How can a binder grip a surface lined with negative charge? This site on bacterioferritin, a bacterial iron-storage protein, combines glutamate-rich helices with a loop offering exposed backbone and a methionine. Burying those carboxylates costs them their water, so the binder, a nanobody, has to offer something in exchange.

The target sequence is: MVQKASSKLTDMLNKAIAREIQVSVQYMWQHVMAKGMNSAEVAEVFEEVAISEMKHAEKIAERIFYFDITPTTKPDPIKVGGTLAEMLEADAKAEEEAIDLYKQIIKQADSEGDSTTRLLFEQILADEEEHHDRFTTLLGK

The starting nanobody is: EVQLVESGGGLVQAGESLRLSCAASGSISNAYAVGWYRQPPGKQREGVAAITRNDRIEYAESVKGRFAISKANAKNTVYLQMNSLRPEDTAVYYCKVSLRRGSYWGQGTQVTVSS

Co-folded model of the target and the binder:
Amino acid sequence: MVQKASSKLTDMLNKAIAREIQVSVQYMWQHVMAKGMNSAEVAEVFEEVAISEMKHAEKIAERIFYFDITPTTKPDPIKVGGTLAEMLEADAKAEEEAIDLYKQIIKQADSEGDSTTRLLFEQILADEEEHHDRFTTLLGK
Amino acid sequence: EVQLVESGGGLVQAGESLRLSCAASGSISNAYAVGWYRQPPGKQREGVAAITRNDRIEYAESVKGRFAISKANAKNTVYLQMNSLRPEDTAVYYCKVSLRRGSYWGQGTQVTVSS
């Protein structure tokens, strides 16, 4: 039997896509805007994580399209600018919010017997916890 | 793990030049950043110059126009050309390589600039 998804799950997948589009642009812009001796390493971390987030958006979009749902193209609000510390704080918070959302998606997918969506988000969640650890480490936390 | 060994430090008079080298035991071509830091007597370590993975170069304001950072990826070596040296440039100079796995520091080389 071909896997199907509830509207609750597909709505959550679109929320995930919107968030992934947001942070991929946010982190890339931060890469561009972070200047000075104190920013050299961190700017390259922003670029690397931005690319990772766009790949997450791709994978989630492919999954929702498998269910015949058009993936959203509307990002969540993009936050750029500020000091390097403010950038890192915003990014760490964005990762915390994603971690919470993705844990909910994993639980919902499991309740629907959707093993493929569950596995996908377990893999993405591991990446988001790594991103969170990198941003908080760079903040000195 | 990457080991870093600085060389080229010494005692010089104000206005003279020194060239520091930092030899890495492994590849630095994919490092997020390679750079030089210094610790003046009785002060905290401060950044001097860095080259990012995308070849963007950053300098501390106090050294712009006098110092030039470069790297030779084929030799796994980072250089710092220090011209027009001043007594306030006196410090232990450290090489740093920032990799995905972590940052690595050299043992430092002393630069002393007499008036």

All structures and binding effects here are computed, not measured, and may be mistaken. Residues are numbered sequentially along each chain, not by an antibody scheme, and mutations are always in the binder.

What happens with S to N at position 98, in CDR3? The mutation is predicted to be harmless, but no real improvement. Asparagine, like serine, rests against the target's E41 and hydrogen-bonds to it, while the binder's T52 gains a hydrogen bond to target E44. The starting design stays.

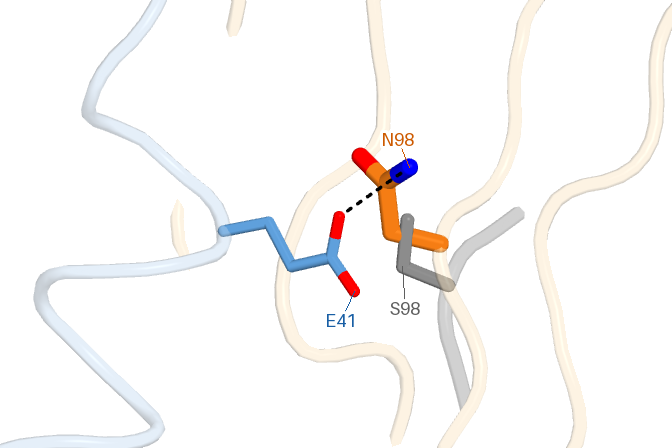
S to N at position 98 beside target E41, with the old side chain gray, the new one orange and the target blue. Dashes in these pictures mark polar contacts in a single prediction; the text counts only contacts that most of the models share.

How does a design fare with E to S at position 58 and S to G at 98? The result is a large predicted loss. The glutamate, in CDR2, lies against the target's G36 and M37 and hydrogen-bonds to the G36 backbone, and the serine bonds to target E41. Shortening both may remove two supports, but the design has no reliable binding position to inspect.

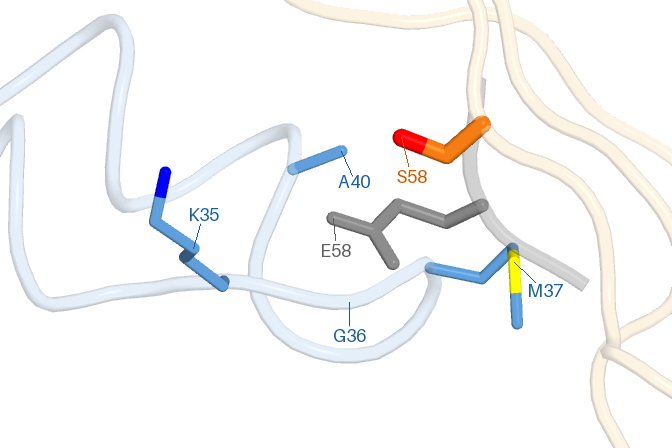
E to S at position 58, near target K35, G36 and M37.

What about A to N at position 50, R to N at 53 and N to M at 54? Together they are predicted to be very harmful, and the model cannot place the nanobody with confidence. Originally, the alanine touches target M37, the arginine forms salt bridges with target E47 and E48, and the asparagine hydrogen-bonds to target E44 and E47. Losing a positive charge and a polar partner probably suits this acidic patch poorly, though no mutation can be singled out.

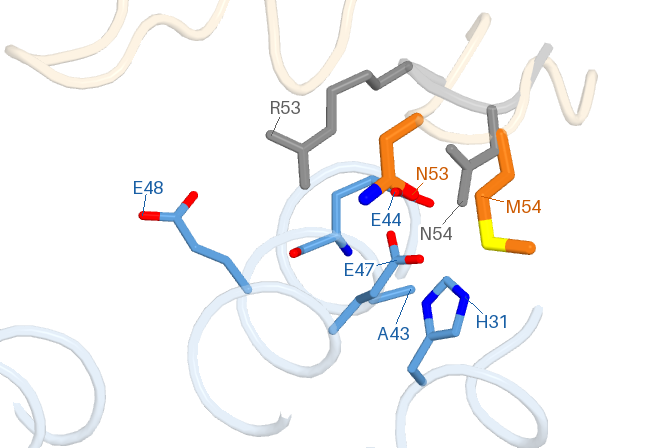
R to N at position 53 and N to M at 54, overlaid on the earlier complex near target E44, E47 and E48.

What does K to H at position 96 do? It is predicted to be harmless, with no gain either. The lysine's salt bridge to target E41 gives way to a glancing contact from a shorter, mostly neutral side chain, which suggests that this bridge adds little. Lysine is retained.

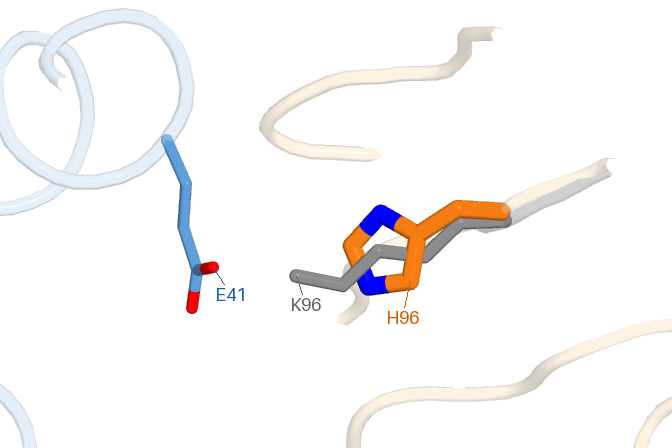
K to H at position 96, beside target E41.

And R to Y at position 56, in CDR2? A large loss is predicted, with no dependable arrangement of the complex. Despite sitting near the like-charged target K35, the arginine hydrogen-bonds to the backbone of target A34. A rigid tyrosine probably cannot reproduce that flexible reach.

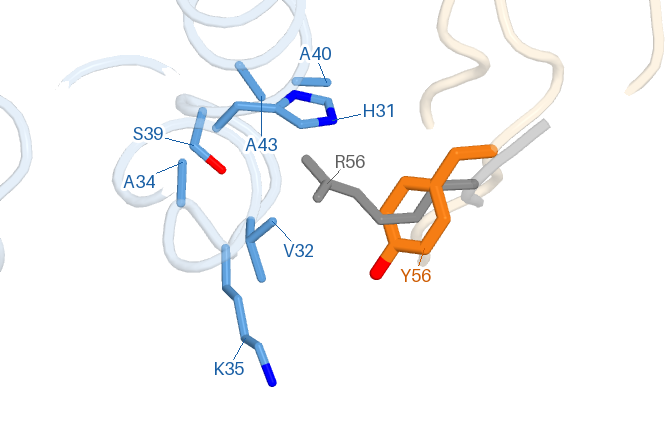
R to Y at position 56, near target H31, A34 and K35.

What follows from A to N at position 33, T to H at 52 and R to N at 56? The combination is predicted to be very harmful, leaving the binding position uncertain. The small alanine and threonine both sit against target A40, and against E41 and E44 respectively, so larger residues may crowd the helix. Asparagine may also be too short for the arginine's backbone bond.

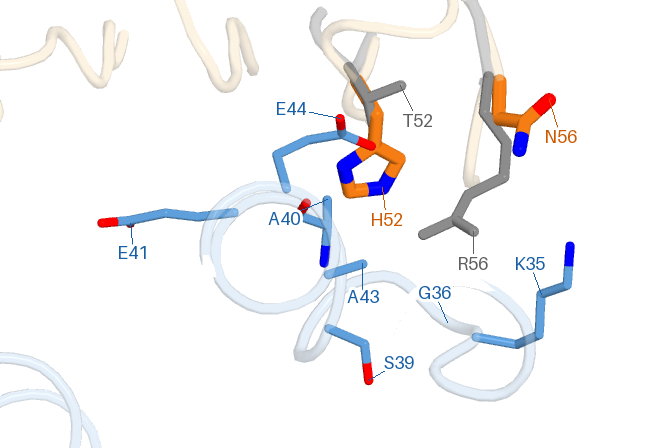
R to N at position 56 and T to H at 52, superimposed on the earlier complex near target K35, A40 and E44.

What comes of N to S at position 54, E to W at 58 and R to K at 100? This set gives a predicted gain and becomes the best design so far. Serine bonds to target E44 through both backbone and side chain, although the bond to E47 goes. Tryptophan gives up the hydrogen bond to target G36 but spreads across K35, G36 and M37. Lysine keeps the salt bridges to target E48 and E130, and now lies against the like-charged R134. Broader loop coverage is a plausible benefit, but the three contributions cannot be separated.

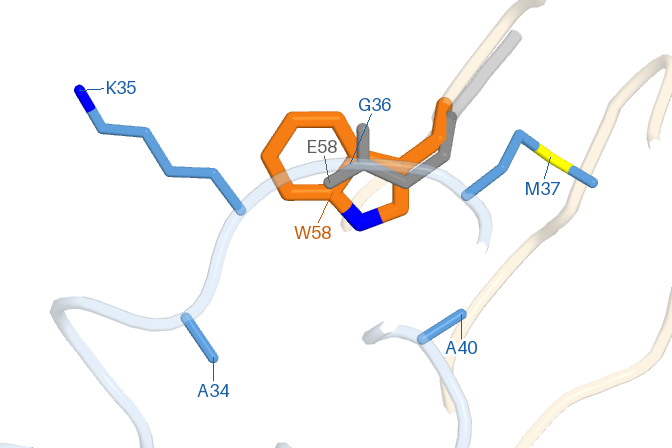
E to W at position 58, with target K35, G36 and M37.

On this new background, what does R to W at position 56 do? It brings a large predicted loss. Here the arginine hydrogen-bonds to the backbone of target H31 and forms a salt bridge with E44, whereas tryptophan merely leans on target K35. As with tyrosine, an aromatic ring seems a poor substitute for a long, charged hydrogen-bond donor.

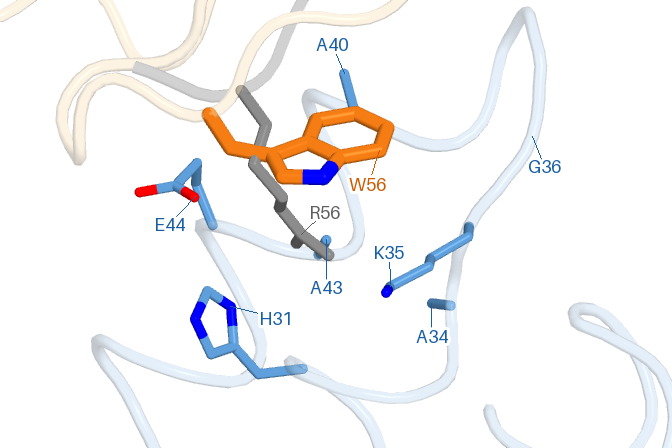
R to W at position 56, near target H31, K35 and E44.

How do Y to F at position 32, R to S at 53 and S to G at 98 work out? They are predicted to be very harmful, and no trustworthy complex emerges. Each removes a polar group: the CDR1 hydroxyl that bonds to target E48 and R134, the charge paired with E48, and the hydroxyl that bonds to E41. Acidic target groups may be left without partners, though the share of each mutation is unknown.

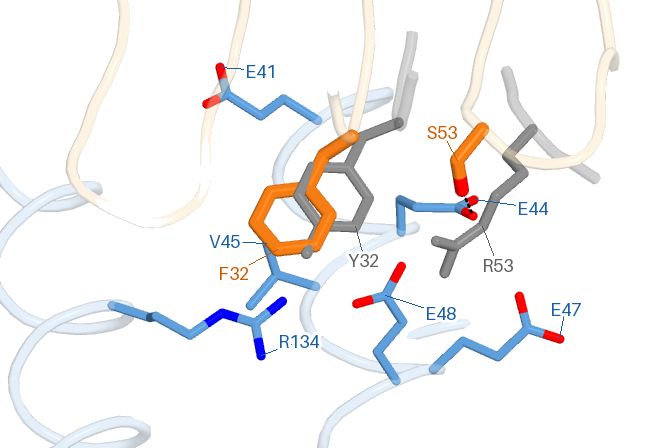
Y to F at position 32 and R to S at 53, near target E44, E48 and R134.

What about Y to N at position 32 alone? The predicted loss is large, and the nanobody's placement is unresolved. Tyrosine lies across target E41, E44, V45 and E48 while bonding to E48 and R134. Asparagine is polar too, but probably lacks the area and length for both jobs.

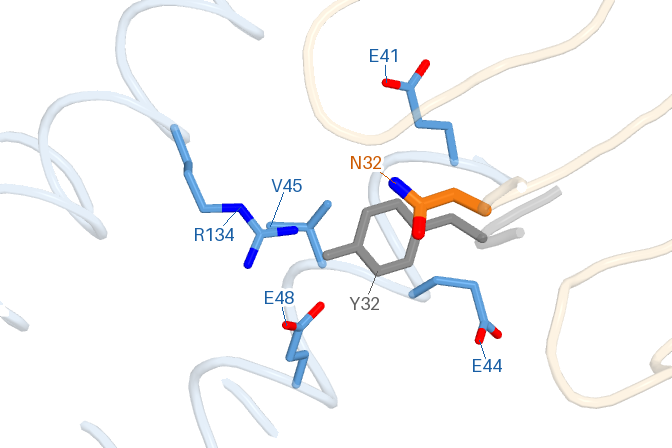
Y to N at position 32, facing target E41, V45, E48 and R134.

What does S to N at position 98 do in the best design so far? This time it is predicted to be helpful, and it is carried forward. Both side chains touch and hydrogen-bond to target E41, so the contacts do not explain the gain. The earlier neutral result suggests that its value depends on the surrounding design.

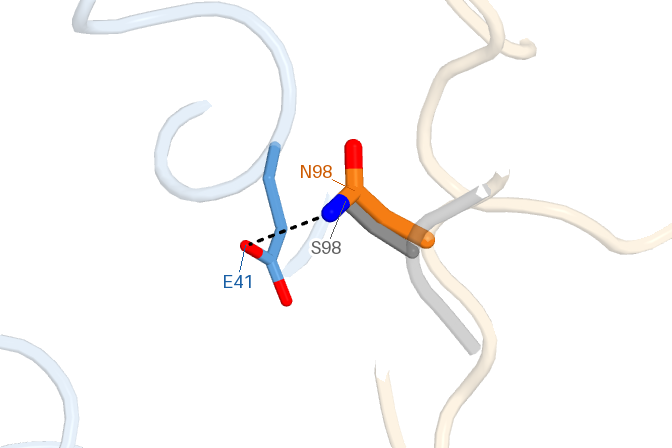
S to N at position 98, next to target E41.

How about I to K at position 57 with S to D at 103? The pair yields a predicted gain, and both mutations are kept. Position 57 makes no lasting target contact before or after. At 103, a serine that only grazes target E41 becomes an aspartate that forms a salt bridge with target K141. That bridge may outweigh both the repulsion from E41 and the loss of the binder's K100 bridge to target E48, although neither mutation is tested alone.

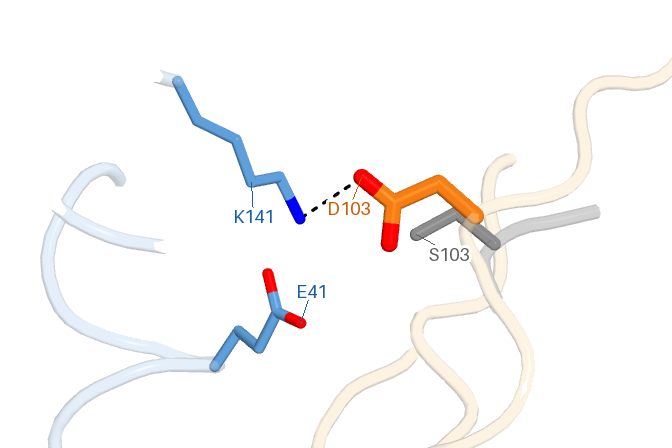
S to D at position 103, with target E41 and K141.

What is the effect of Y to D at position 32? It is predicted to be very harmful. Aspartate forms a salt bridge with target R134, but puts negative charge near E41 and E48 and, of tyrosine's broad packing, keeps only E41. The binder's R56 also loses its backbone bonds to target H31 and A34, and new hydrogen bonds elsewhere apparently cannot compensate. As with asparagine, the missing ring probably matters.

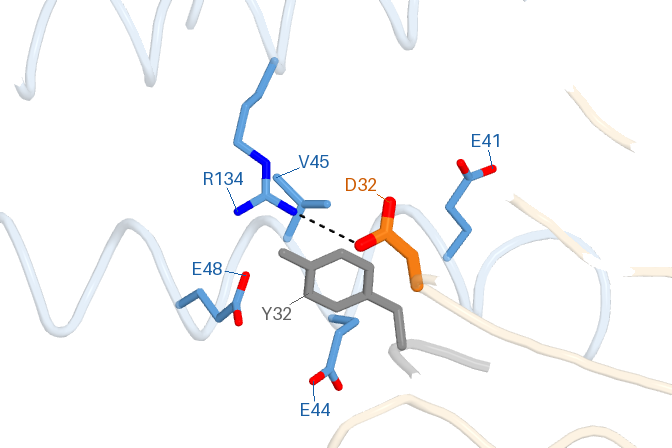
Y to D at position 32, among target E41, E48 and R134.

And R to W at position 53? A large predicted loss follows. Tryptophan still rests on target E44 but cannot form the salt bridge with E48. The binder's S54 also loses its backbone bond to E44, while T52 gains a bond there. Charge seems to matter more than bulk at this spot.

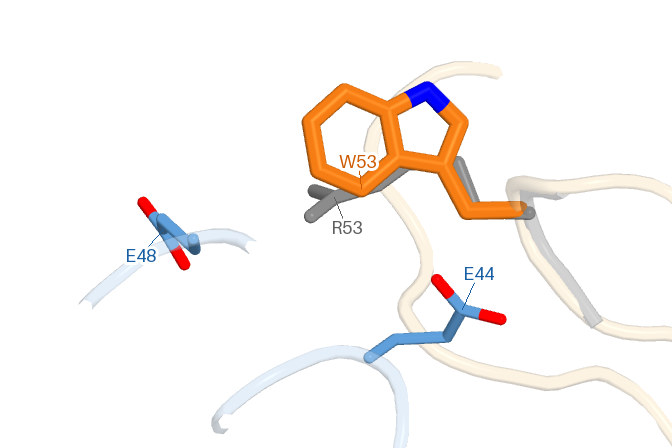
R to W at position 53, beside target E44 and E48.

What results from A to P at position 33, W to R at 58 and N to M at 98? The design is predicted to suffer a large loss and has no credible binding position. Proline may strain CDR1 beside target A40, arginine replaces the ring covering the target loop with a charge near K35, and methionine cannot donate asparagine's hydrogen bond to target E41. Any of these could be responsible.

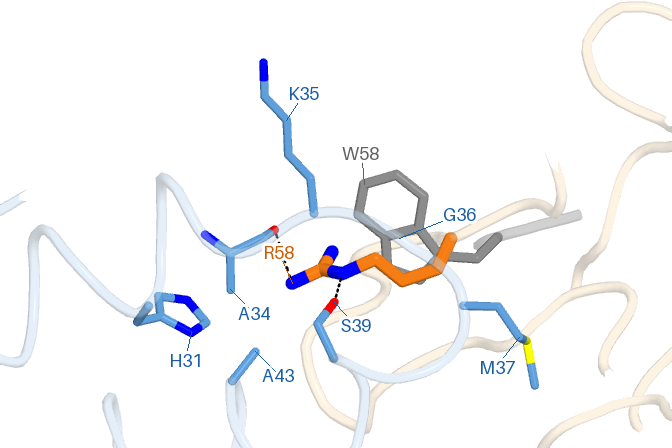
W to R at position 58, near target K35, G36 and M37.

What happens with T to H at position 52 and N to R at 98? They are predicted to be very harmful, with the complex again poorly defined. Threonine fits against target A40 and E44, and asparagine against E41. Arginine's charge might seem to suit that glutamate, but either larger side chain may simply not fit.

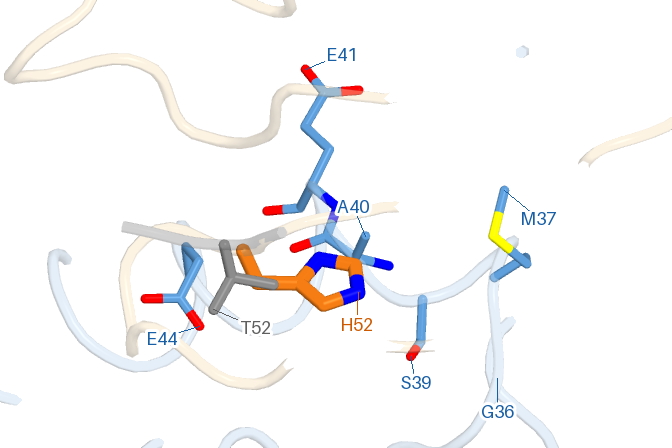
T to H at position 52, overlaid on the earlier complex near target A40, E41 and E44.

The best design overall therefore carries S54, K57, W58, N98, K100 and D103. It has a confidently modelled interface and a large predicted gain over the start.

Its sequence is: EVQLVESGGGLVQAGESLRLSCAASGSISNAYAVGWYRQPPGKQREGVAAITRSDRKWYAESVKGRFAISKANAKNTVYLQMNSLRPEDTAVYYCKVNLKRGDYWGQGTQVTVSS

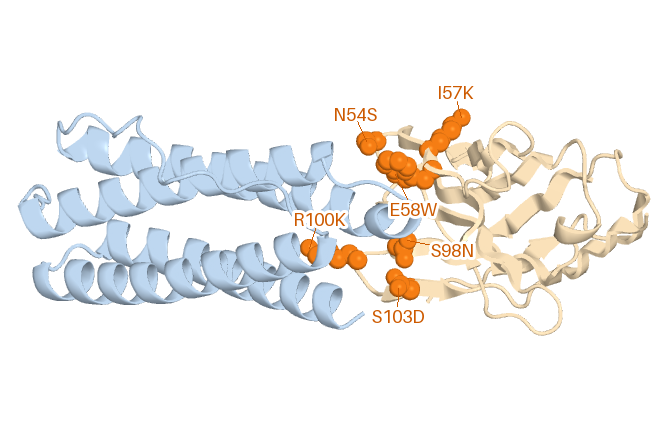
The whole final complex, with the target pale blue, the binder pale orange and the mutated side chains as orange spheres.

What does this target want? The predictions most clearly favor three binder residues: tyrosine at 32, covering the helix and bonding to target E48 and R134; arginine at 53, pairing with target E48; and arginine at 56, reaching the backbone of target H31 and A34. They also favor compact hydrogen-bond donors at 54 and 98, facing target E44 and E41. From combined mutations, they more tentatively favor a broad ring at 58 over the target loop, lysine at 100 near target E130, aspartate at 103 near target K141, and small residues at 33 and 52 against target A40. The predictions argue against short polar or acidic residues at 32 and against aromatic replacements for either arginine.